The target was a MazG-like protein from Carnobacteriaceae, possibly a single domain of it. Its binding site comprised a helical face of mixed nonpolar and polar residues, together with neighbouring loops.

Target sequence: MDINELVQRSDEIREQYHRIEQATQGEKWTIEQDTLAFLTDAGLLSRLIMDKTGSWPTGENNEKLLAHKIGENIWWLTILANQANINVEQALDTFLTETKTNLSN

Starting design, an 82-residue minibinder: SRLEEAARQRLRRVAGDPPAFHFIRAVSLARFFVALGKPEIAREALEGATEAYQAFAAAPPPEKGKRMDREILEEVRREVEQ

This is the structural model for those sequences.
Amino acid sequence: MDINELVQRSDEIREQYHRIEQATQGEKWTIEQDTLAFLTDAGLLSRLIMDKTGSWPTGENNEKLLAHKIGENIWWLTILANQANINVEQALDTFLTETKTNLSN
Amino acid sequence: SRLEEAARQRLRRVAGDPPAFHFIRAVSLARFFVALGKPEIAREALEGATEAYQAFAAAPPPEKGKRMDREILEEVRREVEQ
Repeated sequence: MDINELVQRSDEIREQYHRIEQATQGEKWTIEQDTLAFLTDAGLLSRLIMDKTGSWPTGENNEKLLAHKIGENIWWLTILANQANINVEQALDTFLTETKTNLSN
Repeated sequence: SRLEEAARQRLRRVAGDPPAFHFIRAVSLARFFVALGKPEIAREALEGATEAYQAFAAAPPPEKGKRMDREILEEVRREVEQ
């Protein structure tokens, strides 16, 4: 899967969620709701990493949930980029290229 | 405001949502709103974290994990109440 396919598939899933949100609450989520959902899902991802390392154990096997949260957080980043009118591939290429250059100096 | 309304919606518990996960969401929100200088919504998030913690604290997680849960809650309380 390339970045363009990732963005396309991510948008298709968000569009299905928008239909559910429209049907259940009369409107799709706002950018504030999306952003706070990302924030809290990133918090859960961090919590699951600490579980895996033993820094903050749960006593349960959360390997599948951790993989799910990693995918979900990547998905949120593509959704937020789209809402901000930012091309994900370009943003990623720019960051990786410039950071590599800066670290080589 | 739209931001406060979004935060309150995110703090609502959903049926079947594990209290341990809700705890992390509420802690994340509390710290976020402390950083933004929004003490009223940060306090609401702290209340949500406290309630979620109480709902799962009797469950038998590893003792290290229990200590960390309690320590994080108390740290967030200090941040919100300052």

All structures and effects on binding were computed with a model rather than measured. Each candidate was made from the running best and compared with it. Edited residues belong to the binder, and the partners they touch belong to the target.

## Candidate 1

The edits were Ala6→His and Pro62→Ala. Ala6, in the first helix, had packed against target Glu32 and Gln33, and the loop residue Pro62 against Pro57, Thr58 and Gly59. In this model, the pair left the binder much worse at binding. His6 hydrogen-bonded to Thr30 and Gln33, but Ala62 only grazed Pro57, suggesting that new polar contacts could not offset the lost loop packing.

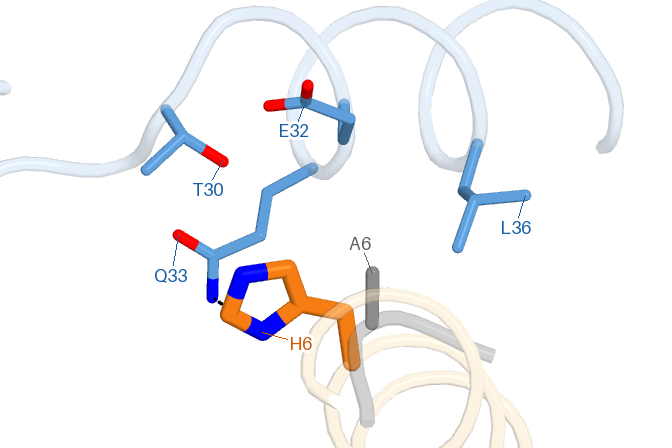
Ala6→His near Thr30, Glu32, Gln33 and Leu36, with the old side chain gray, the new one orange and target residues blue. These views use one predicted model apiece and draw its polar contacts as dashes; the text goes by what most predictions agree on, which may be fewer bonds.

## Candidate 2

Phe21→Tyr and Arg25→Ile altered the second helix, where Phe21 had touched target Leu44 and Leu65, and Arg25 had touched Thr40. With these edits, the binder was predicted to bind less tightly. Both replacements kept their partners, although binder Gln9 lost its hydrogen bond to target Gln25. The contacts offered little explanation.

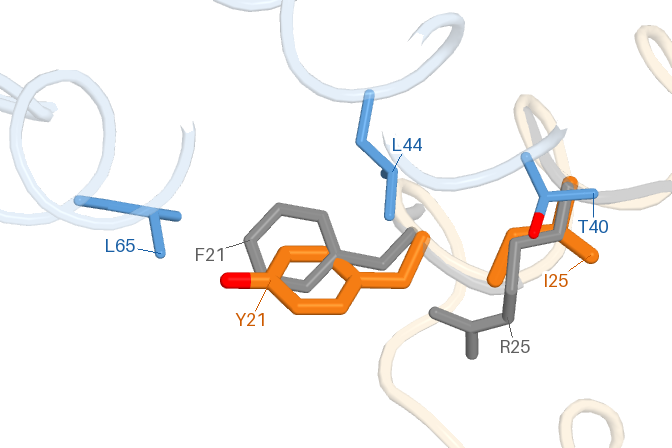
Phe21→Tyr and Arg25→Ile with target Thr40, Leu44 and Leu65.

## Candidate 3

This candidate combined Gln9→His, Leu29→Met, Phe32→Val and Gly65→Val. Gln9 had hydrogen-bonded to target Gln25 and Gln33, Leu29 had touched Leu36 and Thr40, Phe32 had covered Leu36 and Leu39, and the Gly65 backbone had bonded to Trp56. With the edits applied, predicted binding was greatly reduced. Met29 kept its partners, but His9 lost Gln25, Val32 no longer reached Leu36, and Val65 lost the backbone bond. Any of these losses may have contributed.

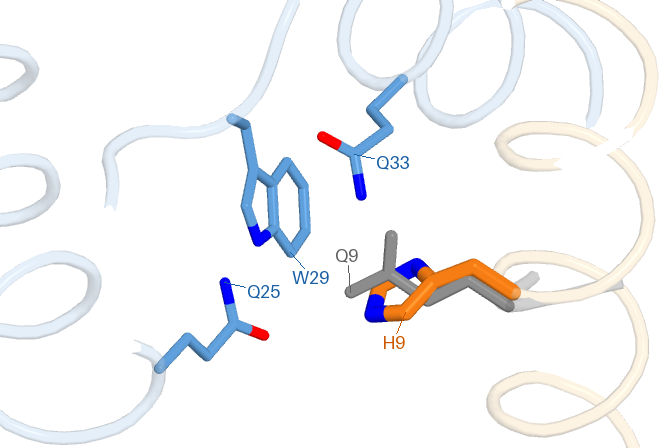
Gln9→His with target Gln25, Trp29 and Gln33.

## Candidate 4

Ser28→Gly, beside target Thr40, accompanied Lys64→Gln, Met68→Lys and Asp69→Asn in the fourth helix. Lys64 had hydrogen-bonded to the target Gly54 backbone, while Met68 and Asp69 had contacted Trp56. Upon these edits, the modelled complex formed far less readily. No reliable arrangement emerged, so disruption around Trp56 remained only a possible cause.

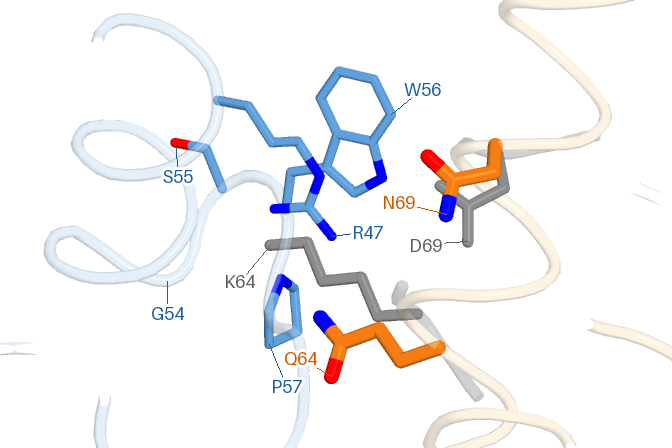
Asp69→Asn and Lys64→Gln, overlaid on the earlier design's pose, with target Arg47 and Gly54 to Pro57.

## Candidate 5

Ser28→Thr and Ile72→Thr replaced residues that had rested on target Thr40 and Trp56, respectively. Introducing them raised the predicted affinity, and this candidate became the running best. Thr28 packed against Leu39, while Thr72 stayed on Trp56. The added methyl group at position 28 plausibly suited the nonpolar leucine, though neither edit was tried alone.

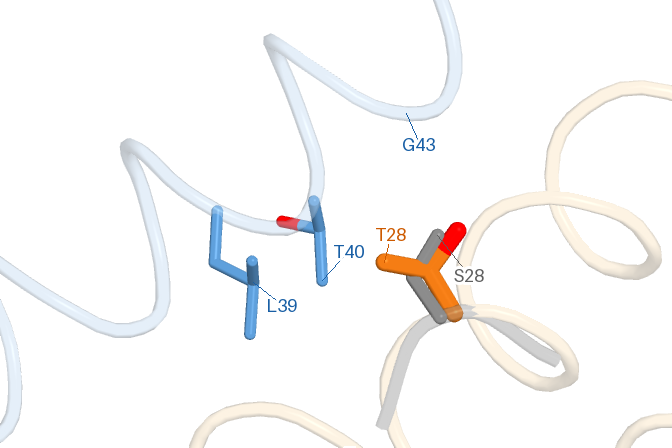
Ser28→Thr with target Leu39, Thr40 and Gly43.

## Candidate 6

The edits were Ala6→Tyr, Gln9→Met, Arg13→Leu and Thr28→Ile. The first three residues had contacted the target stretch from Gln25 to Gln33, with Arg13 on Trp29, while Thr28 had touched Leu39. Predicted binding under these edits was severely impaired. Tyr6 and Ile28 gained partners, but Met9 lost glutamine's hydrogen bonds and Leu13 left Trp29. Extra nonpolar bulk apparently could not compensate.

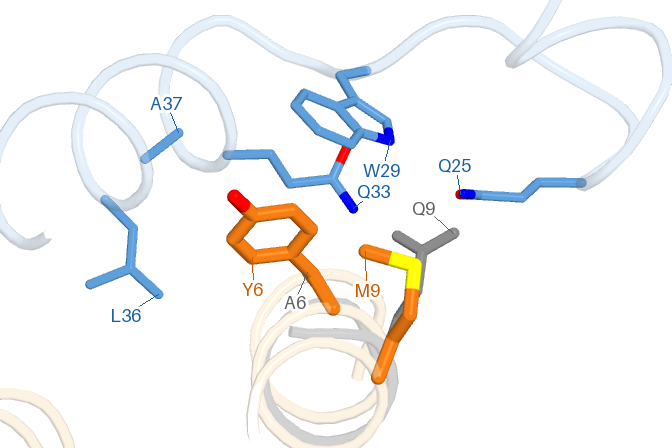
Ala6→Tyr and Gln9→Met with target Gln25, Trp29, Gln33, Leu36 and Ala37, the old binder overlaid on the new pose.

## Candidate 7

Gln9→Ala and Arg13→Leu, facing target Gln25, Gln33 and Trp29, were joined by Phe23→Leu and Gly65→Pro. Phe23 had brushed Trp56, and Gly65 had hydrogen-bonded to it. In this model, the binder became much worse at binding. Leu13 retained Trp29, but Ala9 made no hydrogen bonds, and binder residues 23, 62 and 65 disengaged. Proline, which lacks a backbone amide hydrogen, may have distorted the fourth helix.

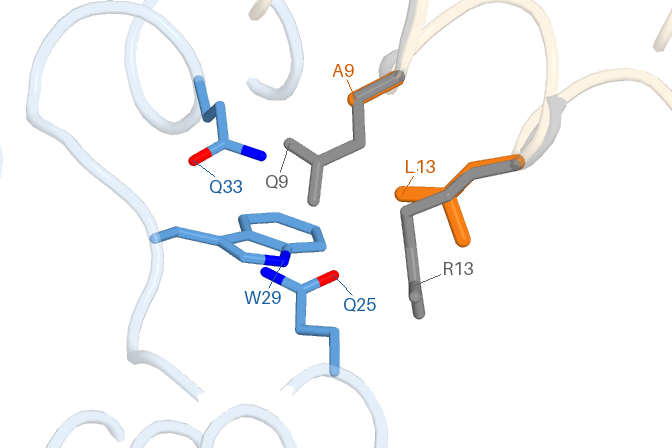
Gln9→Ala and Arg13→Leu with target Gln25, Trp29 and Gln33.

## Candidate 8

Thr28→Ile was paired with Lys64→Tyr. Thr28 had touched target Leu39, while Lys64 had bonded to the Gly54 backbone and lain along Ser55 and Pro57. With this pair, the binder was expected to bind less tightly. Ile28 added Gly43, but Tyr64 kept only Pro57. A rigid ring was probably a poor substitute for a flexible amine that could reach the backbone.

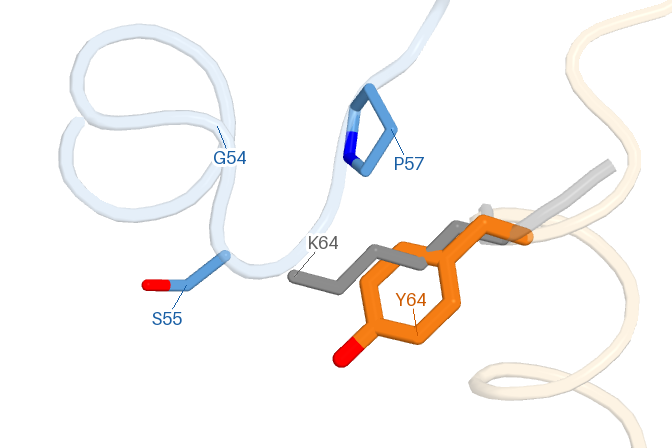
Lys64→Tyr with target Gly54, Ser55 and Pro57.

## Candidate 9

Ala6→Leu and Gln9→Ser changed residues adjoining target Gln33, while Met68→Phe and Thr72→Ile changed two on Trp56. With these applied, computed binding was sharply reduced. The model could not place the binder with confidence, leaving the cause unresolved.

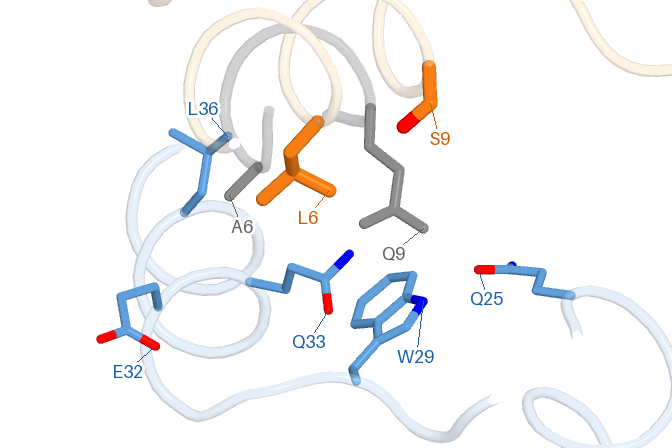
Ala6→Leu and Gln9→Ser with target Gln25, Trp29, Glu32, Gln33 and Leu36.

## Candidate 10

The edits were Arg2→Ser and Ile24→Val. Arg2 had grazed target Thr30 and Glu32, and Ile24 had packed against Leu44, Arg47 and Trp56. Upon these edits, the modelled complex formed about as readily, and the running best was retained. Ser2 still brushed Glu32, while Val24 kept only Arg47, suggesting some tolerance for shorter side chains here.

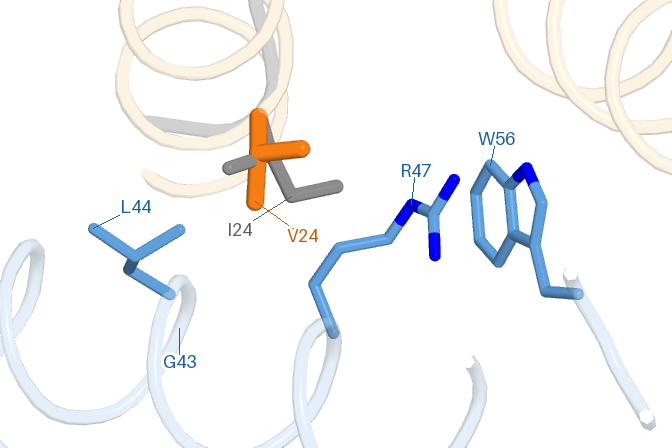
Ile24→Val with target Gly43, Leu44, Arg47 and Trp56.

## Candidate 11

Arg10→Gln was combined with Lys38→Arg. Arg10 had lain against target Leu36, Ala37 and Thr40, whereas the loop residue Lys38 had no stable partner. Introducing the pair raised the predicted affinity, and both edits were carried forward. Gln10 kept Leu36 and Ala37, Arg38 stayed clear of the target, and binder Arg25 gained a hydrogen bond to Thr40. The shorter, neutral glutamine may have made room for Arg25. Binder Gln9 meanwhile lost its hydrogen bonds, so these were apparently dispensable.

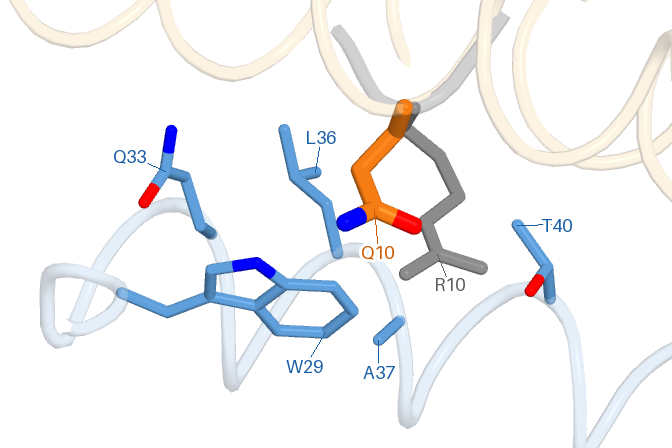
Arg10→Gln with target Trp29, Gln33, Leu36, Ala37 and Thr40.

## Candidate 12

Gln9→Ser and Asp69→Phe replaced a residue resting on target Gln33 and one hydrogen-bonded to Trp56. Modelled binding under these edits was strongly impaired. Ser9 bonded to Gln33, but Phe69 merely packed against Trp56, and binder Pro62 lost Thr58 and Gly59. The tryptophan may have needed a polar partner as well as nonpolar cover.

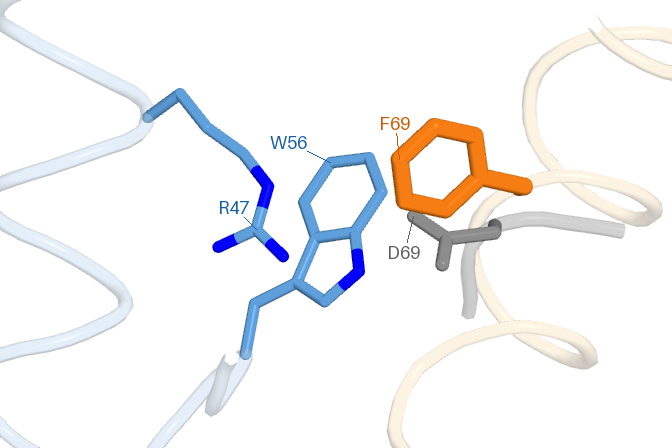
Asp69→Phe with target Arg47 and Trp56.

## Candidate 13

The edits were Ala6→Ser, Gln10→Leu, Phe33→Arg and Lys64→Leu. Ala6 had adjoined target Glu32 and Gln33, Gln10 and Phe33 had touched Leu36, and Lys64 had bonded to Gly54. In this model, the binder was left far worse at binding. No dependable complex was obtained, although placing a charge against Leu36 and removing the lysine's amine were both plausible liabilities.

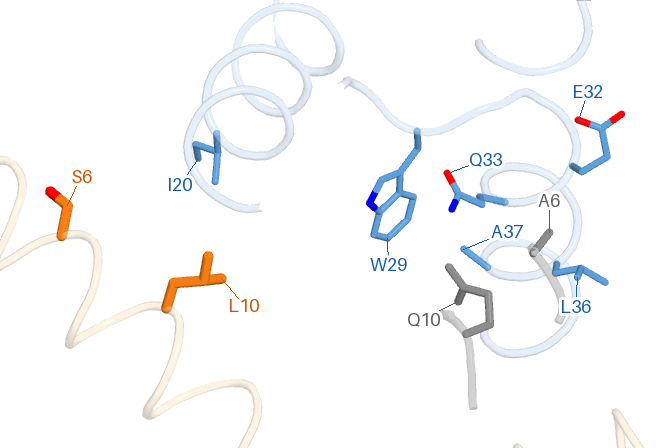
Gln10→Leu and Ala6→Ser, overlaid on the earlier design's pose, with target Trp29, Glu32, Gln33, Leu36 and Ala37.

## Candidate 14

This candidate carried Ala6→Asp, Arg13→Lys, Pro61→Thr and Asp69→Tyr. The old residues had touched target Glu32 and Gln33, Trp29, Thr58, and Trp56, respectively. With these edits, the binder was predicted to bind much less tightly. Lys13 left Trp29, Tyr69 exchanged the Trp56 hydrogen bond for one to Arg47, and binder Leu29 and Phe33 lost Leu36. Asp6 kept only Gln33, perhaps repelled by the acidic Glu32.

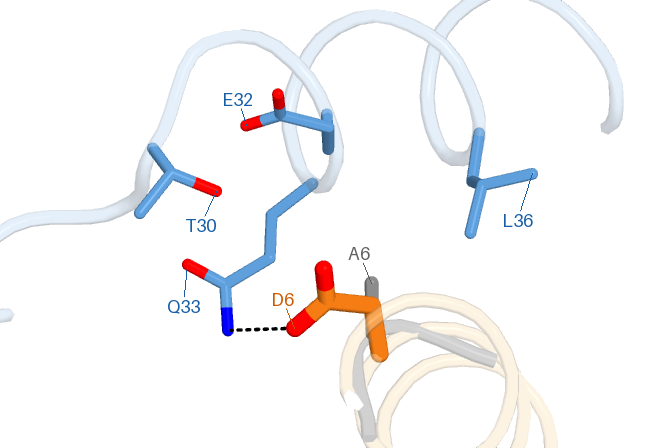
Ala6→Asp with target Thr30, Glu32, Gln33 and Leu36.

## Candidate 15

Phe23→Trp and Phe32→Met altered the second helix, where Phe23 had skimmed target Trp56 and Phe32 had spanned Leu36 and Leu39. With both applied, predicted binding fell steeply. Trp23 packed against Trp56, but Met32, like the earlier valine, reached only Leu39. A broad ring seemed better suited to covering both leucines.

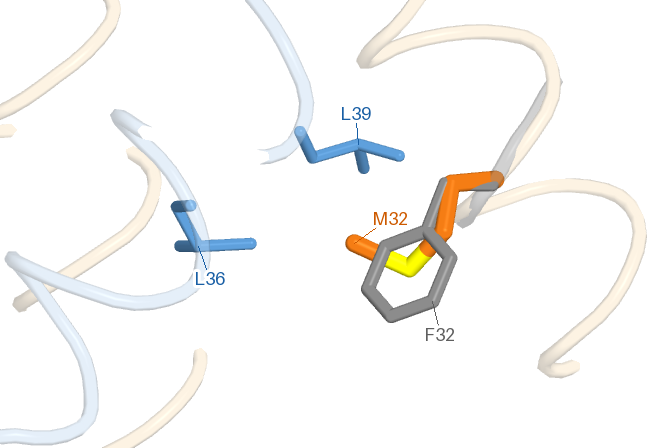
Phe32→Met with target Leu36 and Leu39.

## Candidate 16

The edits were Gln9→Ser, Phe21→Leu, Thr28→Ala and Gly65→Ser. Gln9 had touched target Gln33, Phe21 had met Leu44 and Leu65, Thr28 had met Leu39 and Gly43, and Gly65 had grazed Trp56 and Pro57. Upon these edits, the modelled complex formed much less readily. Both serines made hydrogen bonds, but Leu21 lost Leu65, Ala28 made only glancing contact, and binder Arg25 lost its bond to Thr40. A looser fit along the second helix was one likely cause.

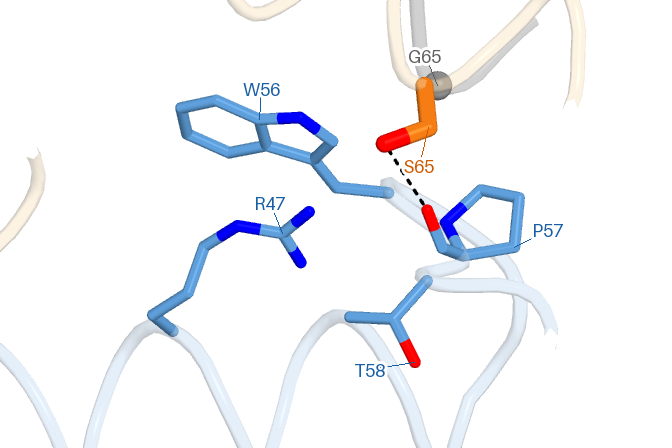
Gly65→Ser with target Arg47, Trp56, Pro57 and Thr58.

## Candidate 17

Ala7→Ser was paired with Asp69→Tyr. Ala7 had brushed target Leu36, and Asp69 had hydrogen-bonded to Trp56. Introducing the pair lowered the predicted affinity. Ser7 changed little, while Tyr69 again bonded to Arg47 instead of Trp56. Binder Pro62, Met68 and Thr72 each lost a loop contact, suggesting that the bulky ring unsettled this region.

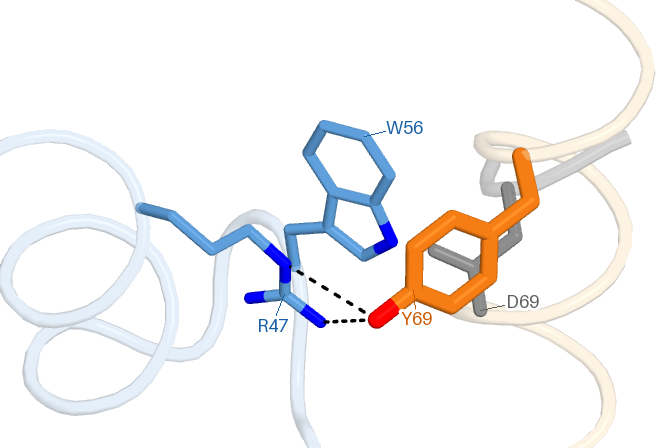
Asp69→Tyr with target Arg47 and Trp56.

## Candidate 18

The edits were Val14→Ile, Phe21→His, Gln54→Glu and Pro61→Thr. Val14 had grazed target Thr40, Phe21 had packed against Leu44 and Leu65, Gln54 had no stable partner, and Pro61 had touched Thr58. Predicted binding under these edits was improved, and this candidate became the running best. Ile14 and Thr61 made only light contact, and Glu54 none that persisted. His21 kept Leu44 and hydrogen-bonded to Glu60, which neither tyrosine nor leucine had done. Its polar ring probably suited this boundary between nonpolar and acidic surface, although its contribution was not isolated.

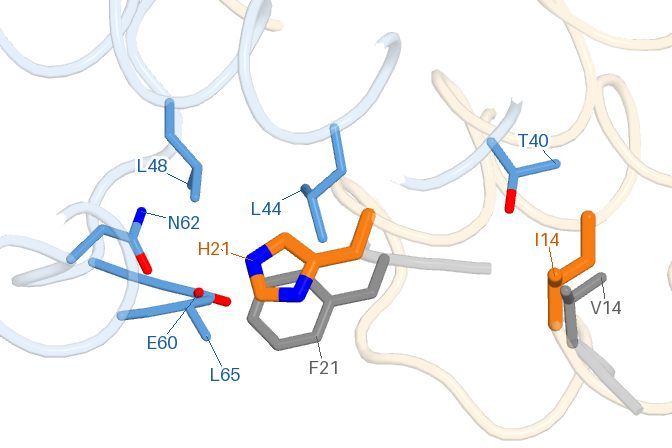
Phe21→His and Val14→Ile with target Thr40, Leu44, Leu48, Glu60, Asn62 and Leu65.

## The resulting design and the target's preferences

Candidate 18 was the best overall, with a confidently modelled interface and far better predicted binding than the starting design. It carried Arg10→Gln, Val14→Ile, Phe21→His, Ser28→Thr, Lys38→Arg, Gln54→Glu, Pro61→Thr and Ile72→Thr.

Final sequence: SRLEEAARQQLRRIAGDPPAHHFIRAVTLARFFVALGRPEIAREALEGATEAYEAFAAAPTPEKGKRMDRETLEEVRREVEQ

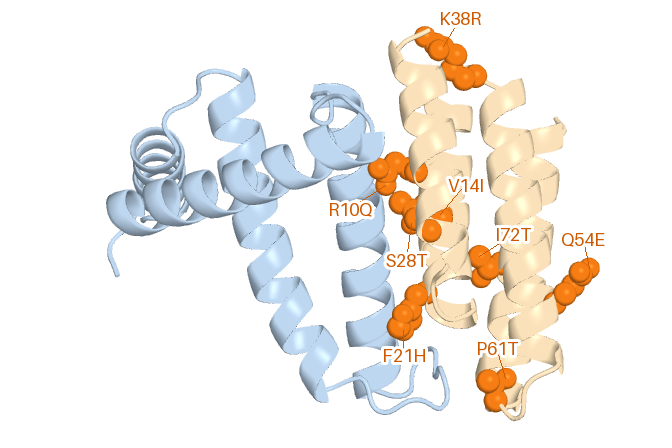
The final complex, with the target pale blue, the binder pale orange and side chains differing from the start as orange spheres.

Because edits always came in groups, preferences at single positions remained inferences. On the target's helical face, the predictions favored nonpolar cover for Leu36 and Leu39, supplied by binder Leu29, Phe32 and Phe33, with a compact threonine at position 28. Polar partners suited the surroundings: binder Gln10 lay beside target Ala37, Arg25 bonded to Thr40 and Asp41, and His21 bridged Leu44 and Glu60. In the first helix, they favored a small alanine at position 6, glutamine at 9, and arginine at 13 against target Trp29.

At the target's Trp56 loop, the predictions favored packing from binder Ile24, Pro62, Met68 and Thr72, a lysine at 64 to reach the Gly54 backbone, and an aspartate at 69 to pair with Trp56 and Arg47. They disfavored candidates that replaced Ala6 or Gly65, removed the ring at 32, or put aromatic bulk at 64 or 69, even when new contacts appeared elsewhere.